Designing a nanobody against an eL8/eL30-family protein from Lactobacillaceae

The target is a Lactobacillaceae protein with a ribosomal protein eL8/eL30/eS12/Gadd45 domain, and the sequence used may cover only that domain.

Target sequence: MTPIQQAEQLLGLARRAGKLTTGEGFVLTAIRDGSAKLVMLASDTAKNTTKTISDKSSFYEVPLSTALTRDQLSNAIGALRSVVAVTDSGFAKKLIKLLT

The binder is a nanobody, with the starting sequence: QVQLVESGGGLVQAGGSLRLSCAASGRITDNMIYGWFRQAQGKEREFVATIHGKLGSTYYTNSVKGRFTISRDDATNTVYLQMNSLKPEDTAIYYCAAIETSVYRGRMREEDVDYWGQGTQVTVSS

Folding the sequences together gives this model.
């Protein structure tokens, strides 16, 4: 199983554990208040959303990954999403290790 | 394999400006993060700025915020560091750096760097 496939499975587990926040507005809030430990931004997200999320994540020093496409991210969590915040440090550390 | 070649260093008076260039070549991916480090004589190499090669997001160390701007030209794979309002304490060898990773953190740590340039000397006279 590839590191990408392992990251997809781990995202599914994090979703079931209630450790994901989805939606651009909610993700931005989680970046600002420190609850976002990793942001997953789909690599094929529209330019405006990409800029907004990536600039905010950089400013607040929240790790950001674009390793998954929208289809991969959506399939991993079972919902159509372009952006997701991982709010658990344990899941975030494991995901970062797989994605790096 | 990525090769980084810096240019644009030199001698400048305090208050002046200089633009550094870093030409990147070789196997360039969408996962490239570029940065600048600097090393003053007798000191450890320190982080200056990063830019995500695809996303364009930037991050700066506090001592250069508002004075330095990192940018990138997609067409030429060239990274720039525009340095304004230069001070004698900016005197250093400036190194272009790159890391290949799918995770961008803003700051780049020296121990995580995959590729280094040879460095270019910047000297700011009082």
């Amino acid at each position: 199983m590839t590191p990408i496939q392992q990251a997809e499975q781990l995202l599914g587990l994090a979703r079931r554990a209630g450790k994901l926040t989805t939606g651009e507005g909610f993700v931005l809030t989680a970046i600002r208040d420190g609850s976002a430990k990793l942001v997953m931004l789909a690599s094929d997200t529209a330019k405006n959303t990409t800029k907004t999320i990536s600039d905010k994540s950089s400013f607040y020093e929240v790790p950001l990954s674009t390793a998954l496409t929208r289809d991969q991210l959506s399939n991993a969590i079972g919902a159509l999403r372009s952006v997701v915040a991982v709010t658990d440090s344990g899941f975030a550390k494991k995901l970062i290790k797989l994605l790096t | 394999q990525v090769q980084l070649v810096e240019s644009g260093g030199g001698l400048v008076q305090a208050g002046g400006s200089l633009r550094l260039s870093c030409a990147a070549s070789g196997r360039i991916t969408d996962n490239m993060i570029y940065g600048w480090f600097r090393q003053a004589q007798g000191k450890e190499r320190e982080f200056v700025a990063t830019i995500h090669g695809k996303l364009g997001s930037t991050y700066y160390t506090n001592s250069v915020k508002g004075r330095f701007t990192i940018s990138r030209d997609d067409a030429t794979n060239t990274v720039y560091l525009q340095m304004n309002s230069l001070k004698p304490e900016d005197t250093a060898i400036y190194y272009c750096a790159a890391i290949e990773t799918s995770v961008y953190r803003g700051r780049m740590r020296e121990e995580d760097v995959d590729y280094w340039g040879q460095g270019t000397q910047v000297t700011v006279s009082s």

Both chains are numbered sequentially, without an antibody numbering scheme. The site comprises the target's helical face around S54, D55 and S58, its loop from E61 to A67, and its C-terminal end around L99. The nanobody's CDR2 meets mainly the helix and E61, while CDR3 runs along the loop. All structures and binding outcomes here are computed predictions, not measurements.

Each candidate changes the nanobody and is compared with the working design, the best so far. Changes are discarded unless stated otherwise.

1. L55→I with Y104→D is predicted to bind much more weakly. Originally, L55 in CDR2 rests against target S54 and T66, and Y104 in CDR3 forms a backbone-to-backbone hydrogen bond with target L64. The candidate has no reliable docked structure, and this pair alone cannot show which change is responsible.

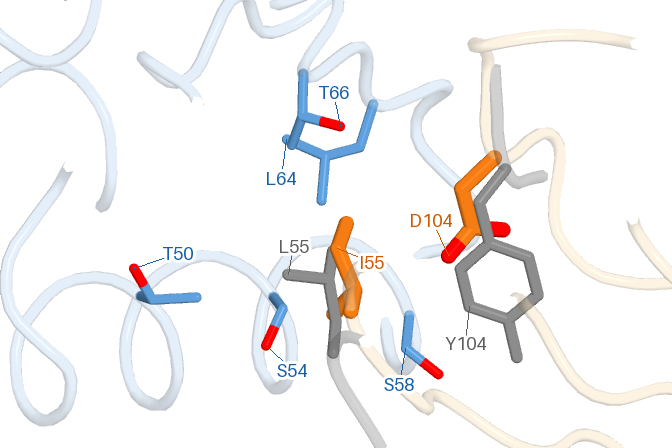
L55→I and Y104→D near target S54, L64 and T66, with old side chains gray, new ones orange and target residues blue. Here and below, any dashes link polar atoms that lie close in one sampled model; the text follows the consensus of the predictions, so the two can differ.

2. S102→T, in CDR3, is predicted to be neutral. Threonine keeps the hydrogen bonds to the backbone of target T66 and L99 and the packing against A67, but loses the bond to S65. The extra methyl group appears to fit at little net cost.

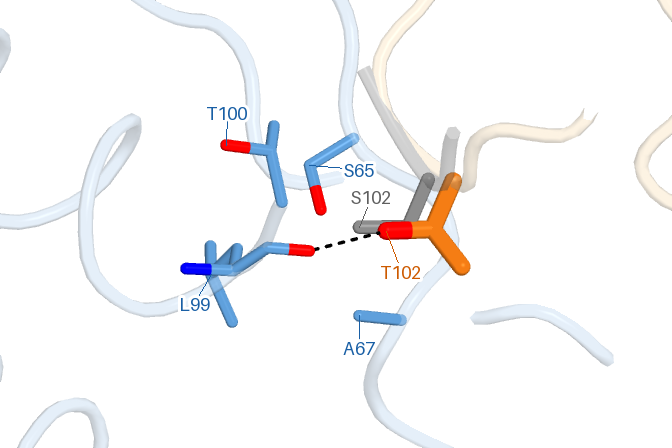
S102→T beside target S65, A67 and L99.

3. Y104→R is strongly disfavored by the calculation, and no dependable pose emerges. Arginine could in principle make the same backbone bond to target L64, so the tyrosine side chain itself probably matters. A flexible, charged group seems a poor substitute for the ring.

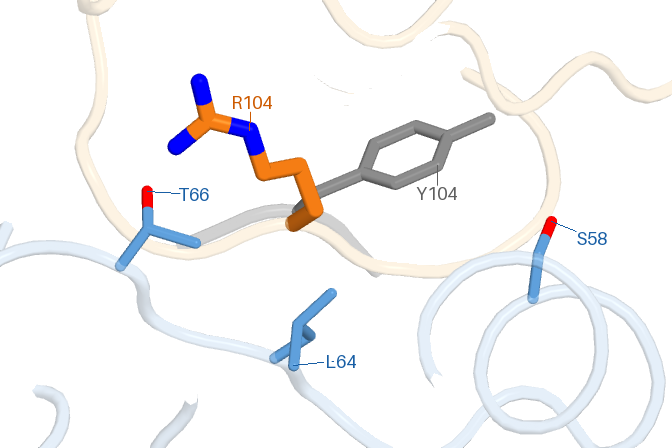
Y104→R near target S58, L64 and T66.

4. With L55→I and S102→Y, predicted binding is essentially unchanged. I55 trades target S54 for T50 while still touching T66. Y102 loses the backbone bond to target T66, but packs against I4 and L99 as well as A67. Position 102 apparently has room for a ring, and the tolerance of I55 here points to D104 as the likelier problem in candidate 1.

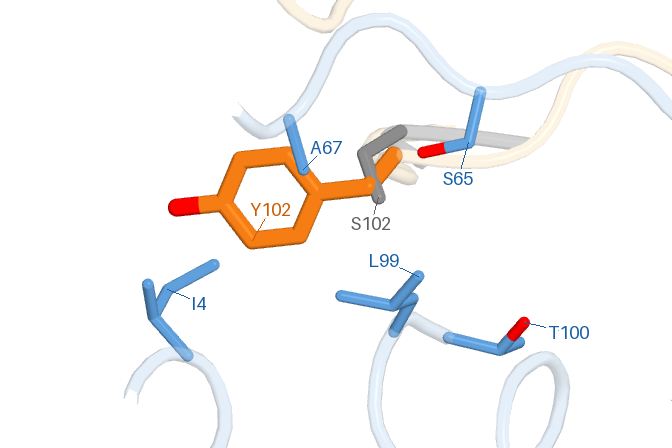
S102→Y among target I4, S65, A67 and L99.

5. T101→S with S102→T is predicted to bind more tightly and becomes the working design. In CDR3, T101 only grazed target T100, and S101 has no persistent contact. T102 behaves as in candidate 2, while Y104 gains a hydrogen bond to target S58. Since T102 alone was neutral, S101 or the combination may help the loop settle.

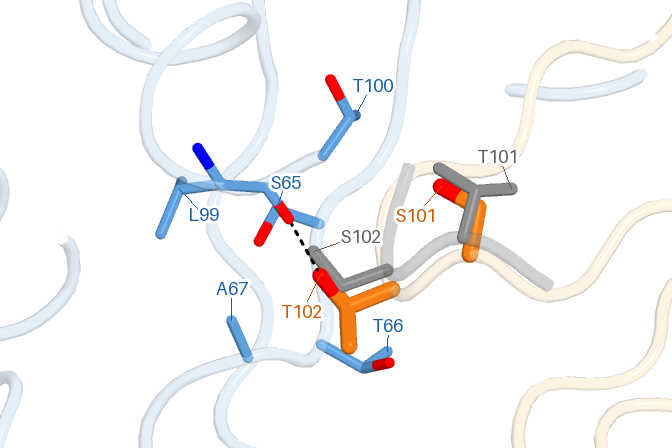
T101→S and S102→T near target T66, A67, L99 and T100.

6. Y104→W ranks worse. Tryptophan preserves the packing on target S58 and L64 and the backbone bond to L64, but loses the hydrogen bond to S58. An aromatic ring seems enough to hold the pose, with tyrosine's hydroxyl probably adding a better polar fit.

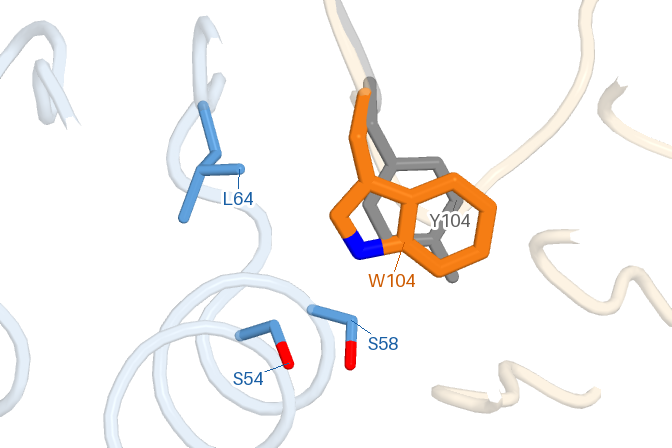
Y104→W beside target S54, S58 and L64.

7. For L55→K with R105→E, predicted binding is far weaker. L55 had packed on target S54, and R105 in CDR3 on target P63. The candidate cannot be placed with confidence, so neither the new charge at 55 nor the reversed charge at 105 can be singled out.

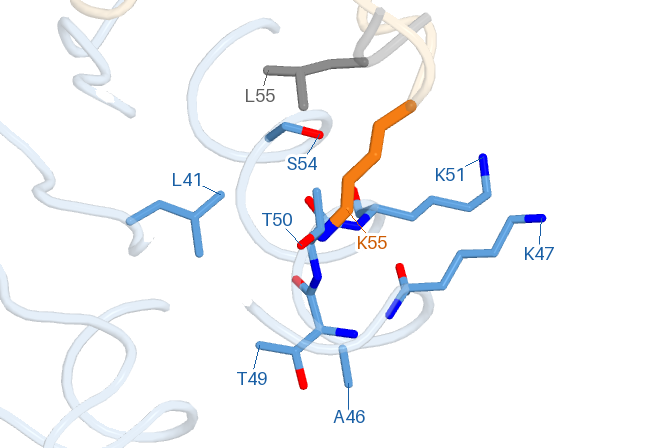
L55→K, with the candidate laid onto the earlier design's pose, near target K47, T50, K51 and S54.

8. S101→Y is predicted to be highly deleterious and leaves the pose uncertain. The serine has no lasting target contact to lose, so the bulky ring may instead disturb the shape of CDR3.

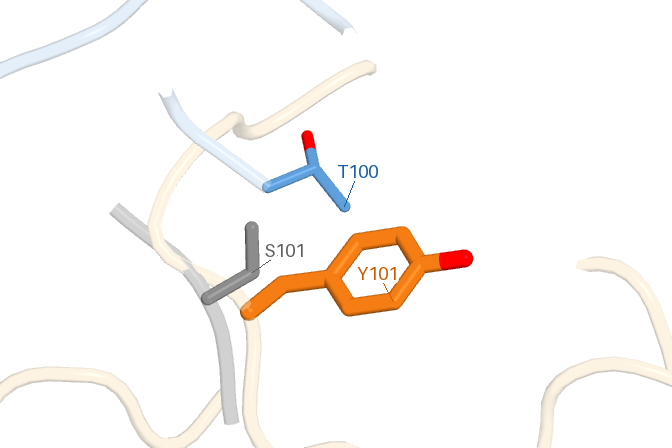
S101→Y near target T100.

9. Y59→K with Y104→M ranks much worse. In CDR2, Y59 packed against and hydrogen-bonded to target E61, whereas K59 forms a salt bridge with it and bonds to the backbone of target F59. M104 keeps the packing and backbone bond but cannot supply tyrosine's bond to target S58. Binder S57 also loses hydrogen bonds to target S54 and D55. The salt bridge appears not to offset these losses.

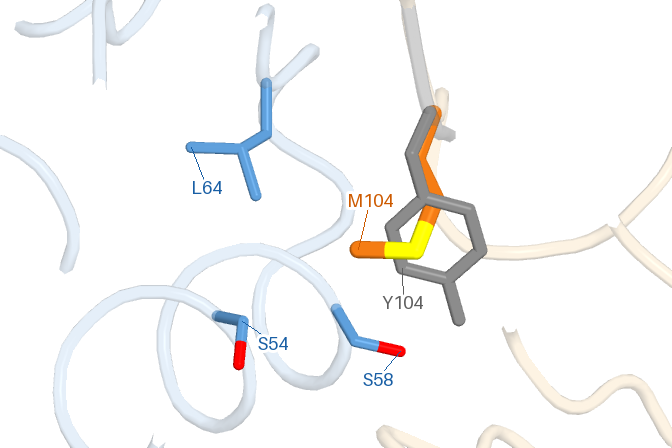
Y104→M beside target S54, S58 and L64.

10. K54→I with T102→S is predicted to bind more weakly. Neither residue at CDR2 position 54 holds a stable contact, and S102 actually restores the bond to target S65. The contacts do not explain the decline, which could stem from either change.

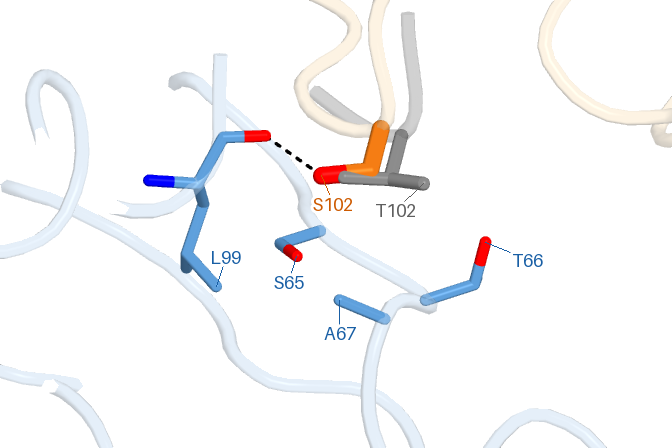
T102→S beside target S65, T66, A67 and L99.

11. S57→Q is heavily disfavored by the calculation. This CDR2 serine hydrogen-bonds to both side chains and backbone of target S54 and D55. Glutamine packs against both but keeps only a bond to D55. Although T102 gains a bond to target S65, L55 leaves target S54 and Y104 leaves target S58, suggesting that the longer side chain pushes the nanobody off the helix.

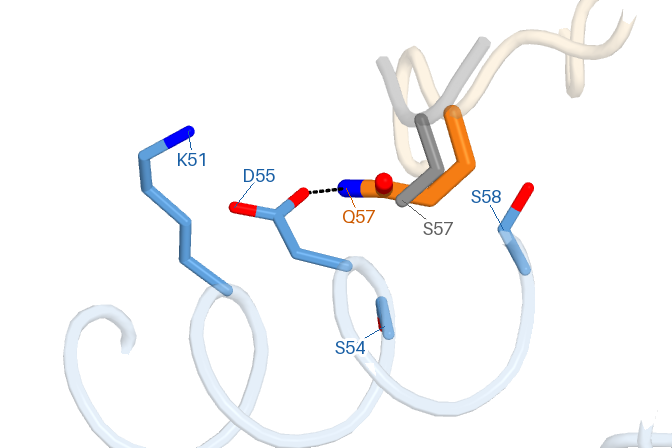
S57→Q facing target K51, S54, D55 and S58.

12. Y104→R, now made in the current working design, again ranks far worse. No credible pose replaces the one in which tyrosine lies against target S58 and L64. The repeat supports a preference for an uncharged ring here.

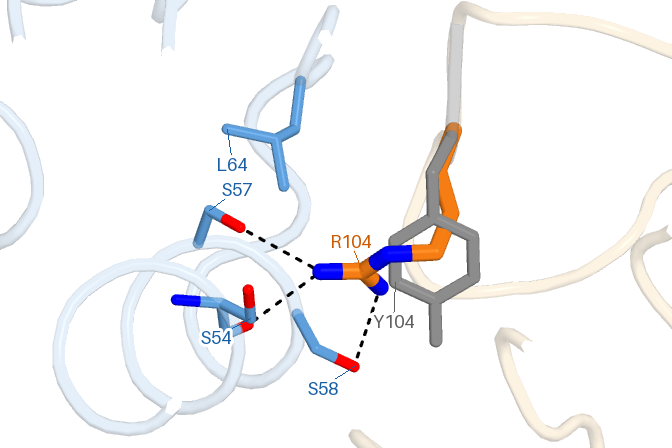
Y104→R near target S54, S57, S58 and L64.

13. S101→V with R105→K is predicted to bind much more weakly. V101 makes no steady contact, and K105 touches target P63 as arginine did. The differences lie elsewhere: V103 shifts from target L99 to S65, Y104 loses its bond to target S58, and binder S57 loses its bond to the target D55 backbone. Either change might displace the loops.

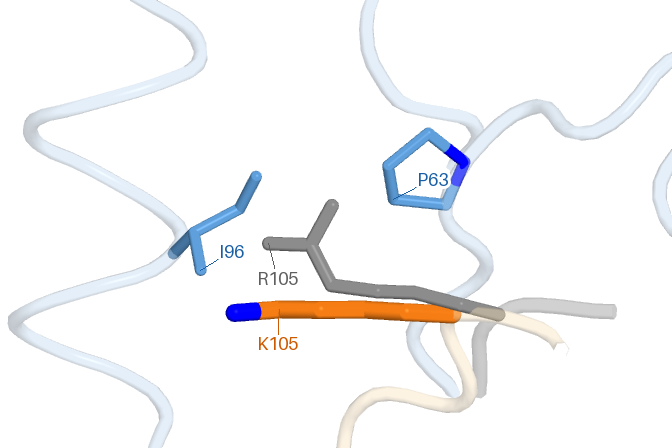
R105→K beside target P63 and I96.

14. After S101→G, predicted binding is far weaker. Neither residue engages the target steadily, so contacts offer no explanation. Glycine may leave CDR3 too flexible, and with the larger residues also faring worse, serine may be the best size for supporting the loop.

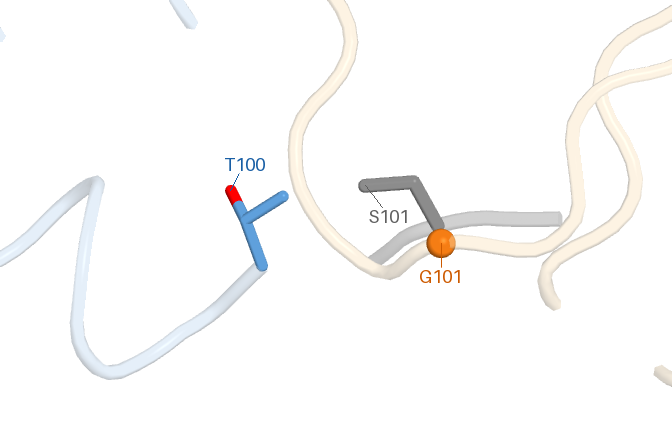
S101→G near target T100.

15. Y59→T with V103→H is predicted to be strongly deleterious. The pair removes the tyrosine that reaches target E61 and puts a larger, polar ring where valine, in CDR3, met target L99. Either could account for the absence of a trustworthy pose.

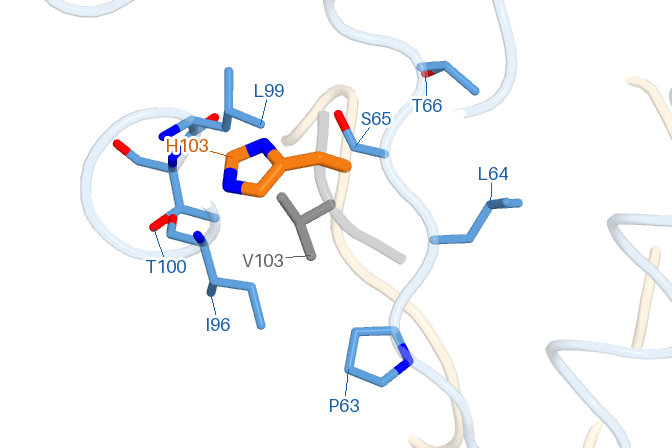
V103→H, with the candidate laid onto the earlier design's pose, near target P63, S65, I96 and L99.

16. G106→P is predicted to bind much more tightly and is carried forward as the working design. The CDR3 glycine only brushed target S58, whereas proline packs against S58 and E61. V103 also reaches target I96, and T102 regains the bond to target S65. Proline probably both fills a gap and stiffens the loop in a suitable shape.

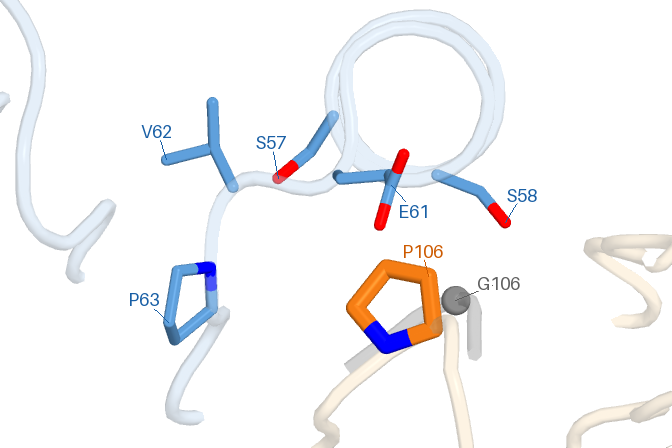
G106→P beside target S58, E61, V62 and P63.

17. Y59→R with V103→A ranks far worse, with no well-defined pose. Arginine could pair with target E61 but lacks tyrosine's ring, while alanine is probably too short to cover target I96 and L99 as valine does. Their effects cannot be separated.

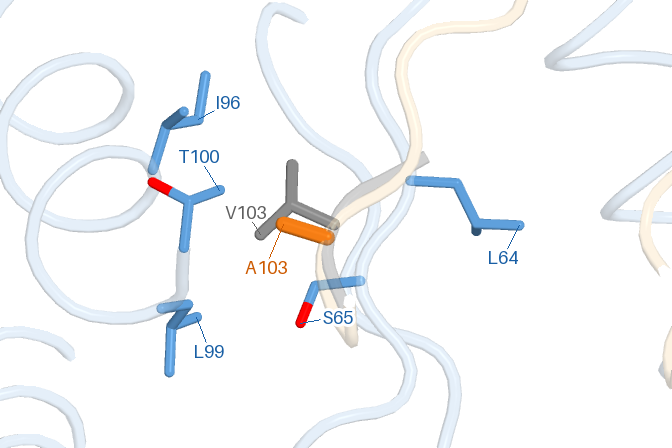
V103→A near target S65, I96 and L99.

18. H52→S, in CDR2, is predicted to weaken binding greatly. Neither residue has a sustained target contact. L55 gains packing on target T66 and P106 on target V62, while T102 loses its bond to target S65. These shifts hardly explain so large a drop, and histidine may act by bracing the binding loops.

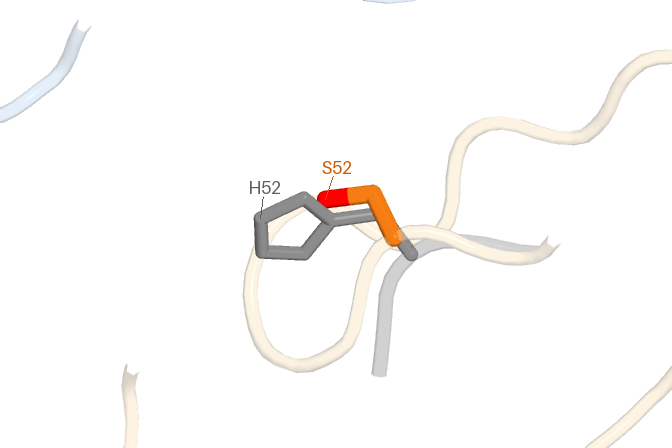
H52→S, with no target residue close enough to be drawn.

19. R105→S with P106→L is strongly disfavored by the calculation and yields no convincing pose. R105 only skimmed target P63 and I96, while P106 sat against target S58 and E61. Losing proline's rigidity is a plausible cause, although the change at 105 may contribute.

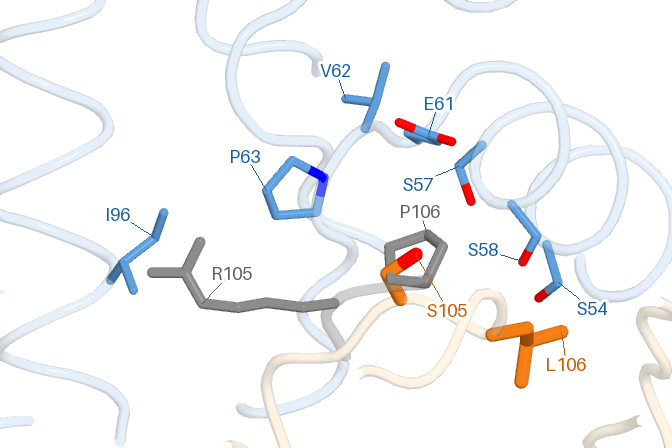
R105→S and P106→L near target S58, E61, P63 and I96.

The best design overall is candidate 16, which carries T101→S, S102→T and G106→P. It is predicted to bind much more tightly than the starting nanobody, with a confidently modelled interface.

Final sequence: QVQLVESGGGLVQAGGSLRLSCAASGRITDNMIYGWFRQAQGKEREFVATIHGKLGSTYYTNSVKGRFTISRDDATNTVYLQMNSLKPEDTAIYYCAAIESTVYRPRMREEDVDYWGQGTQVTVSS

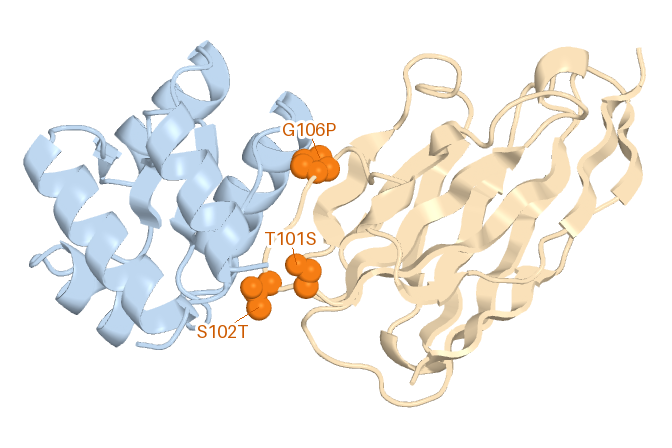
The final complex, with the target pale blue, the nanobody pale orange and side chains that differ from the start as orange spheres.

Against the target's helix, the predictions favor a small hydroxyl side chain at binder position 57, bonding to target S54 and D55, and the backbone of binder T58 bonding to target S58. In CDR3 they favor tyrosine at 104, between target S58 and L64, and proline at 106, against target S58 and E61. Binder Y59 on target E61 and V103 on the hydrophobic target I96 and L99 also appear worth keeping, although both were replaced only in paired changes. Position 102 bonds along the target's backbone and accepts serine, threonine or tyrosine, with threonine in the best design, and position 55 seems to suit leucine or isoleucine.

The calculations disfavor charge at 104, a longer side chain at 57, and replacement of S101 or H52, which seem to matter without steadily touching the target. Candidates offering a positive charge to target E61 also rank poorly. Overall, the predictions favor closely fitted, uncharged side chains on a well-supported CDR3.